Designing a minibinder against a LytTR-type domain protein

The target is an HTH LytTR-type domain-containing protein from Boudabousia marimammalium, and the sequence shown may be a single domain of it. The binder is a 92-residue miniprotein. All structures and binding effects described here come from computation, and none is a measurement.

Target sequence: MKTMKFSLEIRSDIGEPEVVVIAPEWSTELDSLRSYVLDLDEGGTQVESMRLVGIDGGNATLIKPSQIMRIRTQDRNIYADTRQGSWRLKQRLRELEETLPAEDFIRINQGEIVNLSFVSRMDLSLSGTIALTLLDGTKCFVSRRSLKRFKSALKL

Starting binder sequence: GSDSSDGSSQLIPRDITAEEAIAQLQKLLEFAEANADSDEEFEDAFIFLFLLQRVLEQRFKKQKDPEVERMFKEFGRELKRAYREFKRRRRQ

A model of the two together, with the target as the first chain:
């Protein structure tokens, strides 16, 4: 997989571009490539292949991670907050932390994961408390435990 | 401490440029280096800067501009260097 060959043929007799992928077996890398190609053609779908099932009463929908501003716990349930509303997730917070793109999502305390692309304001208090304000005005607080994790990253 | 302000409050506009983002980060680092009164305050400021860097960098990921990537990587090295220098001074 990592040593993929590339070839390109330009033909005037075809009406639209074709992408053909030849591989010995299915893989997550191939699925990501398929999603990227589909996004170029039809739009709307992120290259990211991951989807979450969100539940609102009797309804279920597929949620792209890029739509999620925040994941939070409430009354032992997990919710994804999006611009279109909040949806209950079946996954536990720990599972979400391990599977969501770590470059976009950061766990900020025991009950919340924030998508950094939705942060509009950051505040540092004199006590050392960090607050994040999201695009919808929601305010979230980073715990001291999360700060320790960031300190380890600074050792790079 | 002598600095009683409520720390730092950073708005993150959707149209911020990479140059503006780096300038904002550098200004805050200079402020932290000049004004932190304790090891704890300095560490809190560095963690804040590290997180702020990640938030600002997110604004530019889709562009995949190598120059922007270099600018943020360079600031990351500057931040690490400043932290090491601060820790060295406190041991003397």

The site includes a target strand running from Ser120 to Leu124, a hydrophobic surface around Leu116, Met122, Ile130 and Phe150, and charged residues such as Glu103, Asp104 and Lys151. The binder pairs a short strand with the target's strand and lays its second helix across the hydrophobic surface.

Each design is compared with the parent sequence, meaning the best so far, beginning with the starting binder. All mutations are in the binder, and every residue named with a number above 100 is the target's.

What does Ser8Ala do in the binder's strand?

Result: Predicted binding is essentially unchanged, and the parent sequence stays. Both serine and alanine make a backbone hydrogen bond with the target's Leu124. That bond needs no side-chain hydroxyl, which probably explains the tolerance.

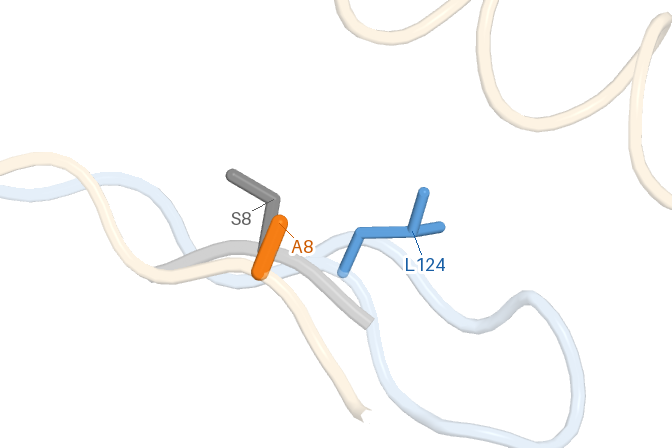
Ser8Ala beside the target's Leu124, with the old side chain in gray, the new one in orange and target residues in blue. Each close-up shows one of several predicted models, with close polar atoms joined by dashes; the description keeps to bonds found in a majority of the models.

How does Glu43Thr, in the second helix, affect the design?

Result: Predicted affinity is far lower, and the mutation is dropped. Glu43 forms a salt bridge with the target's Lys151, whereas the short, neutral threonine only grazes Arg144 and the binder sits differently. The charge pair may help hold the helix in position.

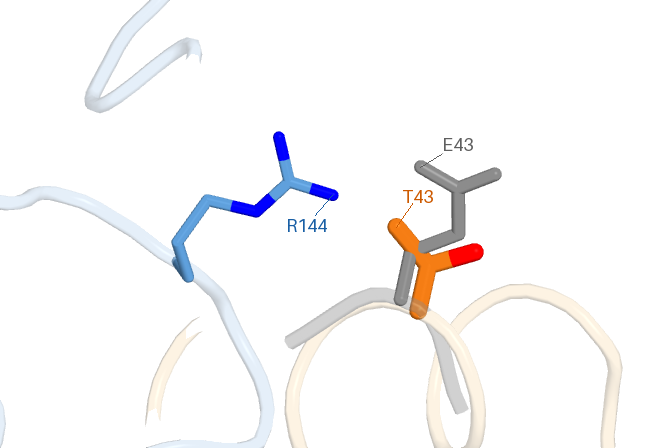
Glu43Thr with the target's Arg144, the old binder superimposed on the new pose.

What follows from Ile12Gln/Glu43Asp/Asp44Asn/Leu52Val?

Result: The design ranks far worse and is discarded. In the parent sequence, Ile12 rests against the target from Val119 to Met122, Glu43 pairs with Lys151, Asp44 touches Gly128 and Leu52 covers Met122. The variant has no reliably predicted placement, so its contacts are unknown and no single mutation can be blamed.

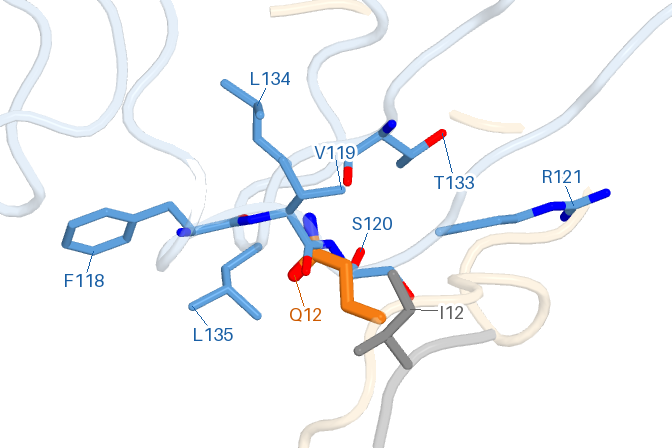
Ile12Gln near the target's Val119, Ser120 and Arg121, the variant superimposed on the earlier design's pose.

What happens with Ile47Thr, in the second helix?

Result: Predicted affinity falls, so the parent sequence is kept. Ile47 lies against the target's Leu147, Phe150 and Lys151. Threonine is similarly branched but smaller and polar, and it meets Ile106 and Arg144 in a different binding arrangement. The rearrangement may account for the loss, without showing that this position must be hydrophobic.

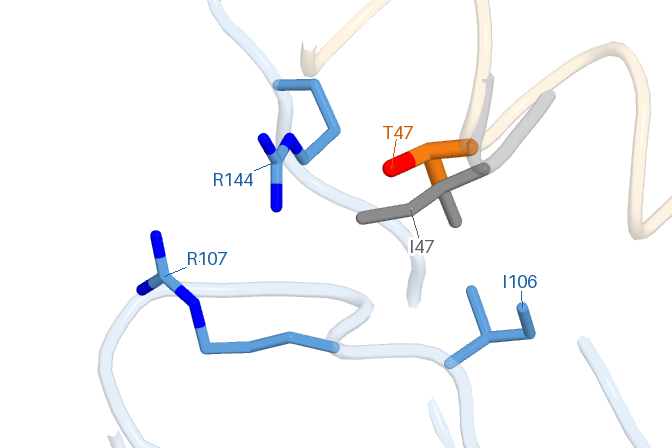
Ile47Thr with the target's Ile106, Arg107 and Arg144, the old binder superimposed on the new pose.

How does Leu79Phe, in the third helix, compare?

Result: Predicted binding is reduced, and leucine stays. Neither side chain touches the target consistently, so the contacts do not explain the result. The larger ring might disturb the binder's own packing.

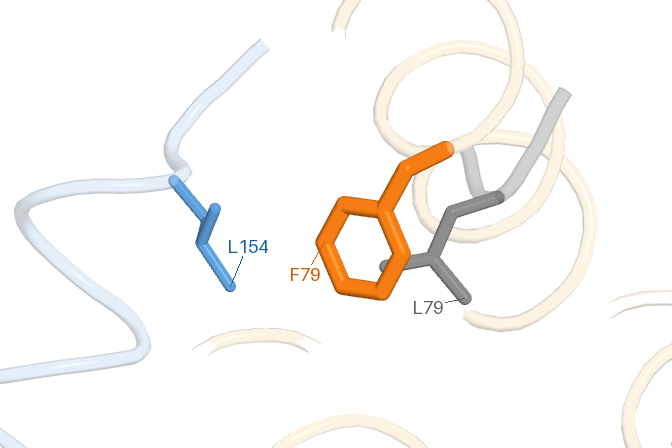
Leu79Phe with the target's Leu154.

What is the effect of Gln58Met, in the second helix?

Result: This design ranks worse and is set aside. Gln58 hydrogen-bonds to the target's Asp104 and the backbone of Glu103, and touches Leu116 and Ser117. Methionine cannot make equivalent bonds and lies against Ser120 in an altered pose, suggesting that a polar group is useful here.

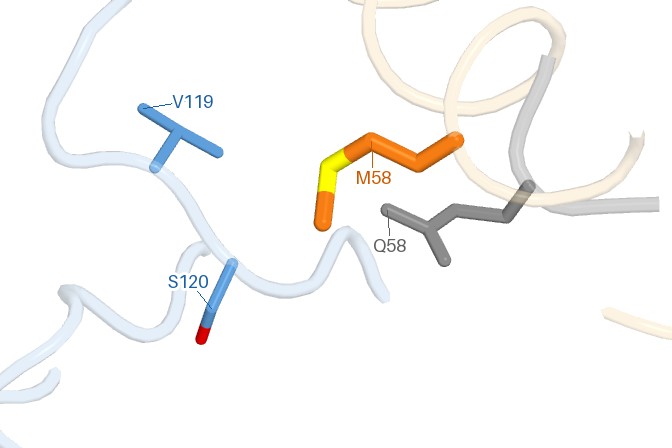
Gln58Met with the target's Val119 and Ser120, the old binder superimposed on the new pose.

What does Gln10Val do in the binder's strand?

Result: Predicted affinity is far higher, and this design becomes the parent sequence. The backbone hydrogen bond to the target's Met122 persists. Elsewhere, the binder's Phe50 gains contact with Leu156, while Gln58 loses contact with Leu116. Valine's branched side chain favors strand geometry, so it may steady the pairing, although the contacts alone do not explain so large a gain.

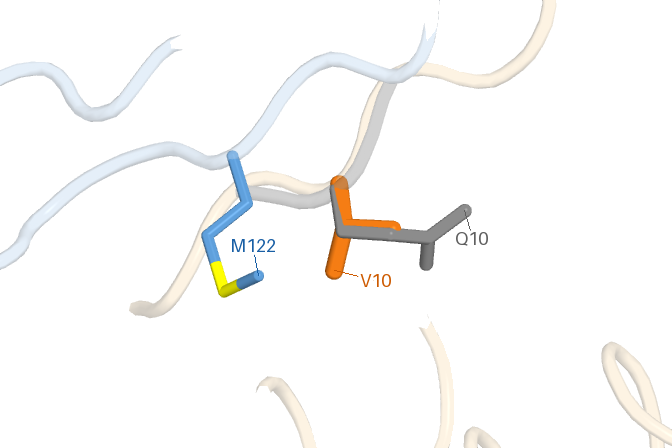
Gln10Val beside the target's Met122.

How does Glu43Gln/Asp44Gly/Ala45Met/Phe48Ile fare?

Result: Predicted binding is greatly reduced, and the set is rejected. No dependable model of the complex emerges. The mutations remove the charges that pair with the target's Lys151 and Arg144, enlarge an alanine that only brushes Leu124, and take away the ring lying on Met122, Asp123, Leu124 and Ile130. Glycine may also loosen the helix, but these effects cannot be separated.

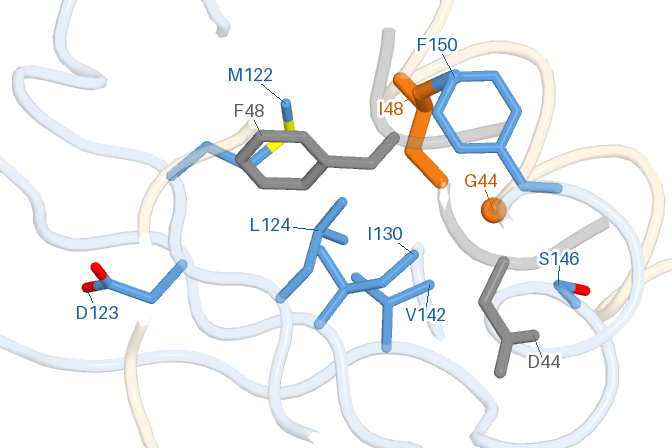
Phe48Ile and Asp44Gly, with target residues including Met122, Leu124 and Ile130.

What comes of Phe48Ile/Leu52Met/Lys80Gln/Tyr83Met?

Result: The design ranks far worse, and none of its mutations is kept. In the parent sequence, Phe48 and Leu52 both cover the target's Met122, while Lys80 and Tyr83 reach Leu156 from the third helix. The variant's placement is again uncertain. Phe48Ile is shared with the previous design, which makes it a suspect without proving it responsible.

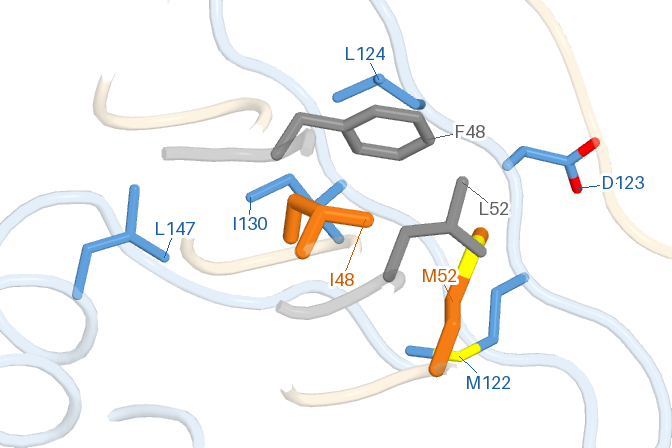
Phe48Ile and Leu52Met, with target residues including Met122, Leu124 and Ile130.

What happens with Asp44Asn alone?

Result: Predicted affinity is about the same, and the parent sequence stays. Asparagine preserves the contact with the target's Gly128 but loses aspartate's salt bridge to Arg144. That charge pair appears dispensable when a side chain of similar shape remains.

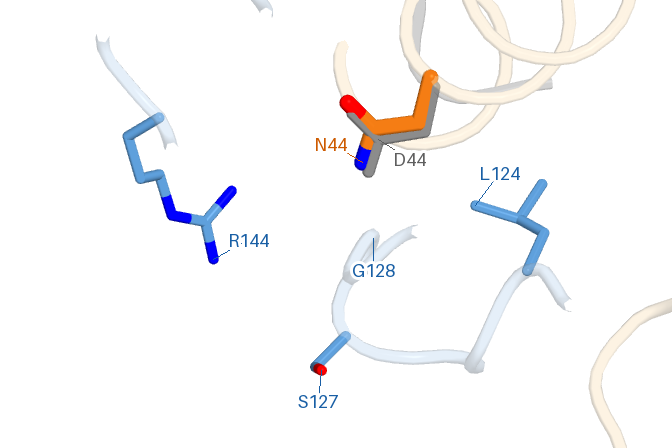
Asp44Asn with the target's Leu124, Ser127, Gly128 and Arg144.

How does Phe48Val/Leu51Ile/Arg59Gln/Tyr83Val compare?

Result: Predicted affinity falls sharply, and the design is dropped. Val48 still meets the target's Met122, Leu124 and Ile130 but no longer Asp123. Ile51 and Val83 keep their predecessors' partners, while Gln59 loses arginine's hydrogen bond to the Val119 backbone.

Elsewhere, the binder's Asp44, Phe50 and Val55 lose contacts, and Glu43, Ile47 and Gln58 gain others. Thinner hydrophobic packing and the missing Arg59 bond are both plausible causes.

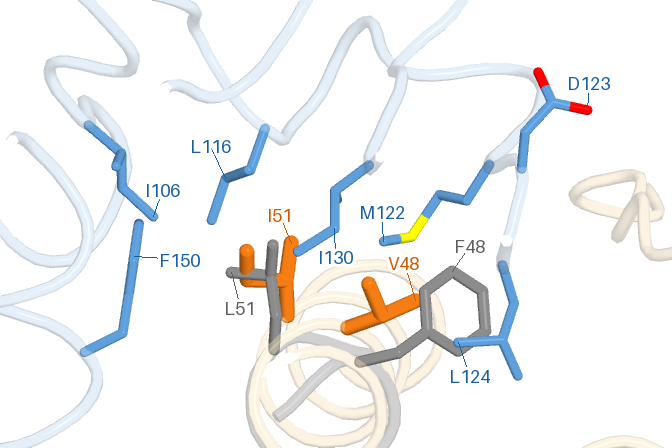
Phe48Val and Leu51Ile, with target residues including Met122, Leu124, Ile130 and Phe150.

What does Leu51Tyr do in the second helix?

Result: The design ranks far worse, so leucine remains. Leu51 sits on the target's Met122 and Phe150. Tyrosine also reaches Ile106, Val142 and Leu147, while the binder's Lys61 loses its salt bridge to Asp104. Touching more residues need not mean fitting better: the ring may crowd this hydrophobic pocket and bury a hydroxyl in it.

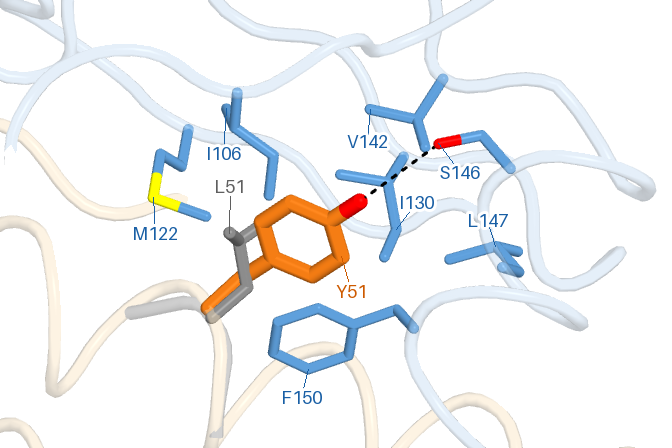
Leu51Tyr, with target residues including Ile106, Met122, Val142, Leu147 and Phe150.

What follows from Phe48Trp/Phe50Ile/Gln58Leu/Lys61Tyr?

Result: Predicted affinity is much lower, and the parent sequence is retained. Trp48 and Ile50 keep their predecessors' partners, and the binder's Ile47 gains contact with the target's Leu147. Leu58 touches Leu116 but gives up the hydrogen bonds to Glu103 and Asp104, and Tyr61 loses lysine's salt bridges to that same pair. Stripping these polar contacts is a plausible cause, though the changed shapes at 48 and 50 may contribute.

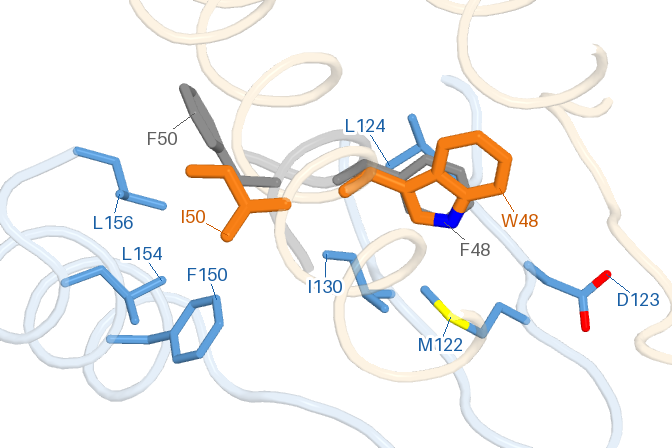
Phe48Trp and Phe50Ile, with target residues including Met122, Leu124, Phe150, Leu154 and Leu156.

What is the effect of Leu51Trp?

Result: Predicted binding is greatly reduced, and the mutation is discarded. Tryptophan keeps the target's Phe150 but trades Met122 for Ile106 and Leu116, and the binder shifts. Its Phe48 comes away from Asp123 and Leu124 and its Asp44 from Gly128, while Ile12, Arg14 and Leu28 pick up contacts. Together with the tyrosine result, this suggests that position 51 has too little room for a large ring.

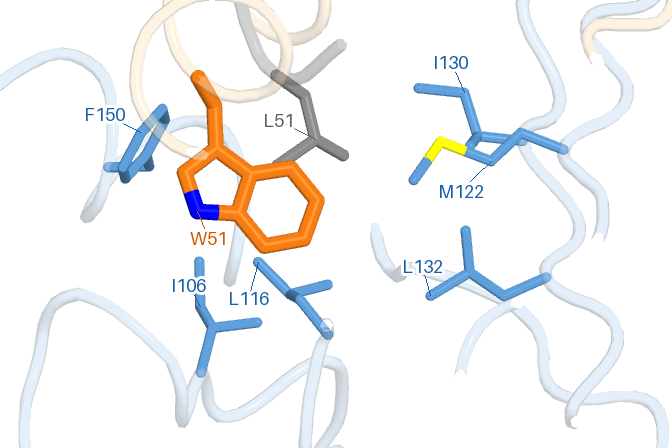
Leu51Trp, with target residues including Ile106, Leu116, Met122 and Phe150.

How does Ser8Ala/Leu11Asp/Ile47Ser/Gln58Ser fare?

Result: Predicted affinity rises, and all four mutations enter the parent sequence. Ala8 keeps the backbone bond to the target's Leu124. Asp11 forms a salt bridge with Arg121, which leucine only leaned on. Ser47 gives up Phe150, touches Leu147 and hydrogen-bonds to Lys151. Ser58 exchanges the bonds to Glu103 and Asp104 for bonds to the backbone of Leu116 and Ser117.

These new polar pairings plausibly help, but none is tested alone. Ser8Ala is neutral in the starting binder, so it is the least likely source. Since threonine at 47 ranks worse in that binder, polarity alone is no recipe for this position.

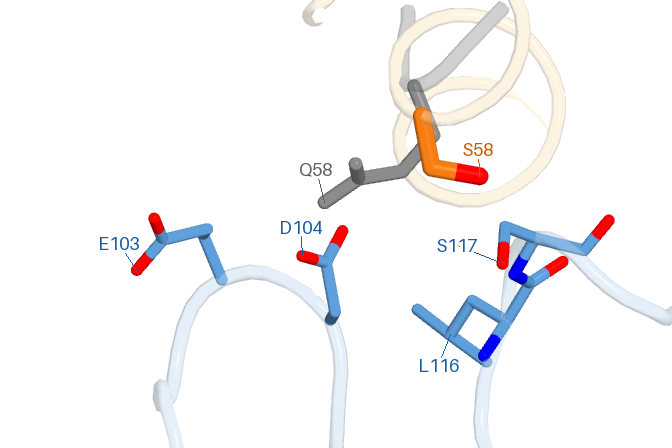
Gln58Ser with the target's Glu103, Asp104, Leu116 and Ser117.

What does Lys61Arg do in the second helix?

Result: The design ranks about the same and is not adopted. Both positive side chains rest on the target's Glu103. Arginine adds a salt bridge to Asp104, but the binder's Arg54 loses its hydrogen bond to the Ala102 backbone, so the two changes may cancel.

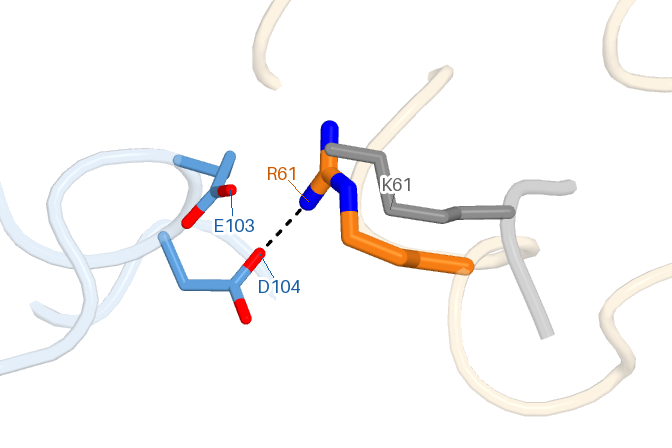
Lys61Arg with the target's Glu103 and Asp104.

What happens with Lys87Leu, in the third helix?

Result: Predicted affinity hardly moves, and lysine is kept. Neither residue makes lasting contact with the target, consistent with a position outside the interface.

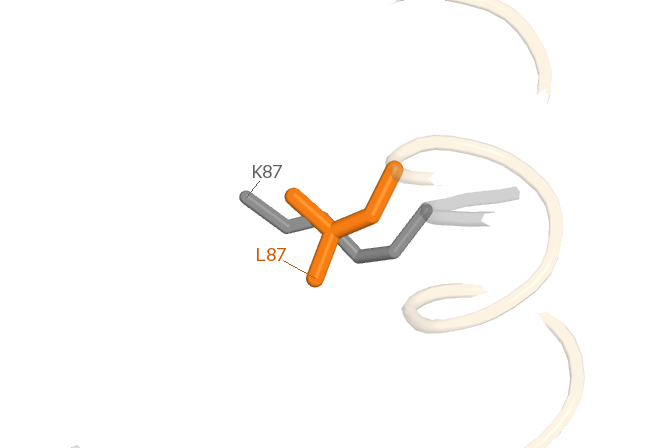
Lys87Leu, with no target residue near enough to be drawn.

How does Ile12Val, in the loop after the strand, compare?

Result: Predicted binding is essentially unchanged, and the parent sequence stays. Both residues lie against the target's Ser120 and share a backbone hydrogen bond with it. Isoleucine's extra carbon seems to add little.

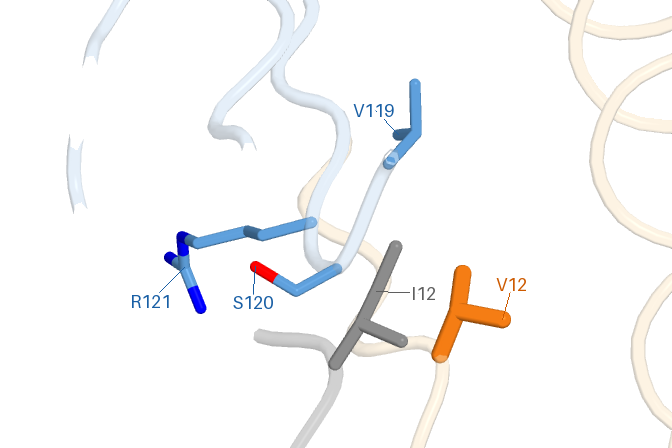
Ile12Val with the target's Val119, Ser120 and Arg121.

The best design overall carries Ser8Ala/Gln10Val/Leu11Asp/Ile47Ser/Gln58Ser. It ranks far better than the starting binder, and its interface is predicted with confidence.

Final binder sequence: GSDSSDGASVDIPRDITAEEAIAQLQKLLEFAEANADSDEEFEDAFSFLFLLQRVLESRFKKQKDPEVERMFKEFGRELKRAYREFKRRRRQ

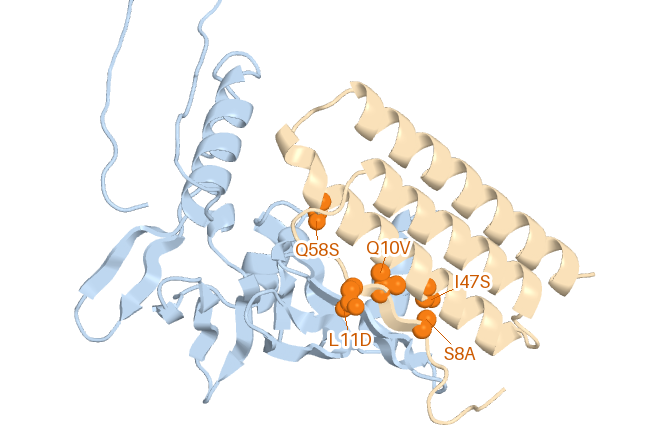
The whole final complex, with the target in pale blue, the binder in pale orange and side chains that differ from the start as orange spheres.

Against this target, the predictions favor a binder strand whose positions 8 and 10, with 12 just beyond, make backbone bonds to Leu124, Met122 and Ser120. Valine at 10 gives the clearest single gain, while serine or alanine serves at 8 and isoleucine or valine at 12.

On the second helix, they favor a hydrophobic face of Phe48, Phe50, Leu51, Leu52 and Val55, covering the target's Leu116, Met122, Ile130 and Phe150. Leucine suits 51, where tyrosine and tryptophan should be avoided. Every design replacing Phe48 ranks far worse, though always with other mutations present.

Around that face, the predictions favor polar partners: Glu43 for the target's Lys151, and lysine or arginine at 61 beside Glu103. Asp11, Ser47 and Ser58 are supported as a group, while the charge at 44 appears optional. They disfavor threonine at 43 or 47, hydrophobic side chains at 58, and phenylalanine at 79, even though that position makes no steady contact with the target.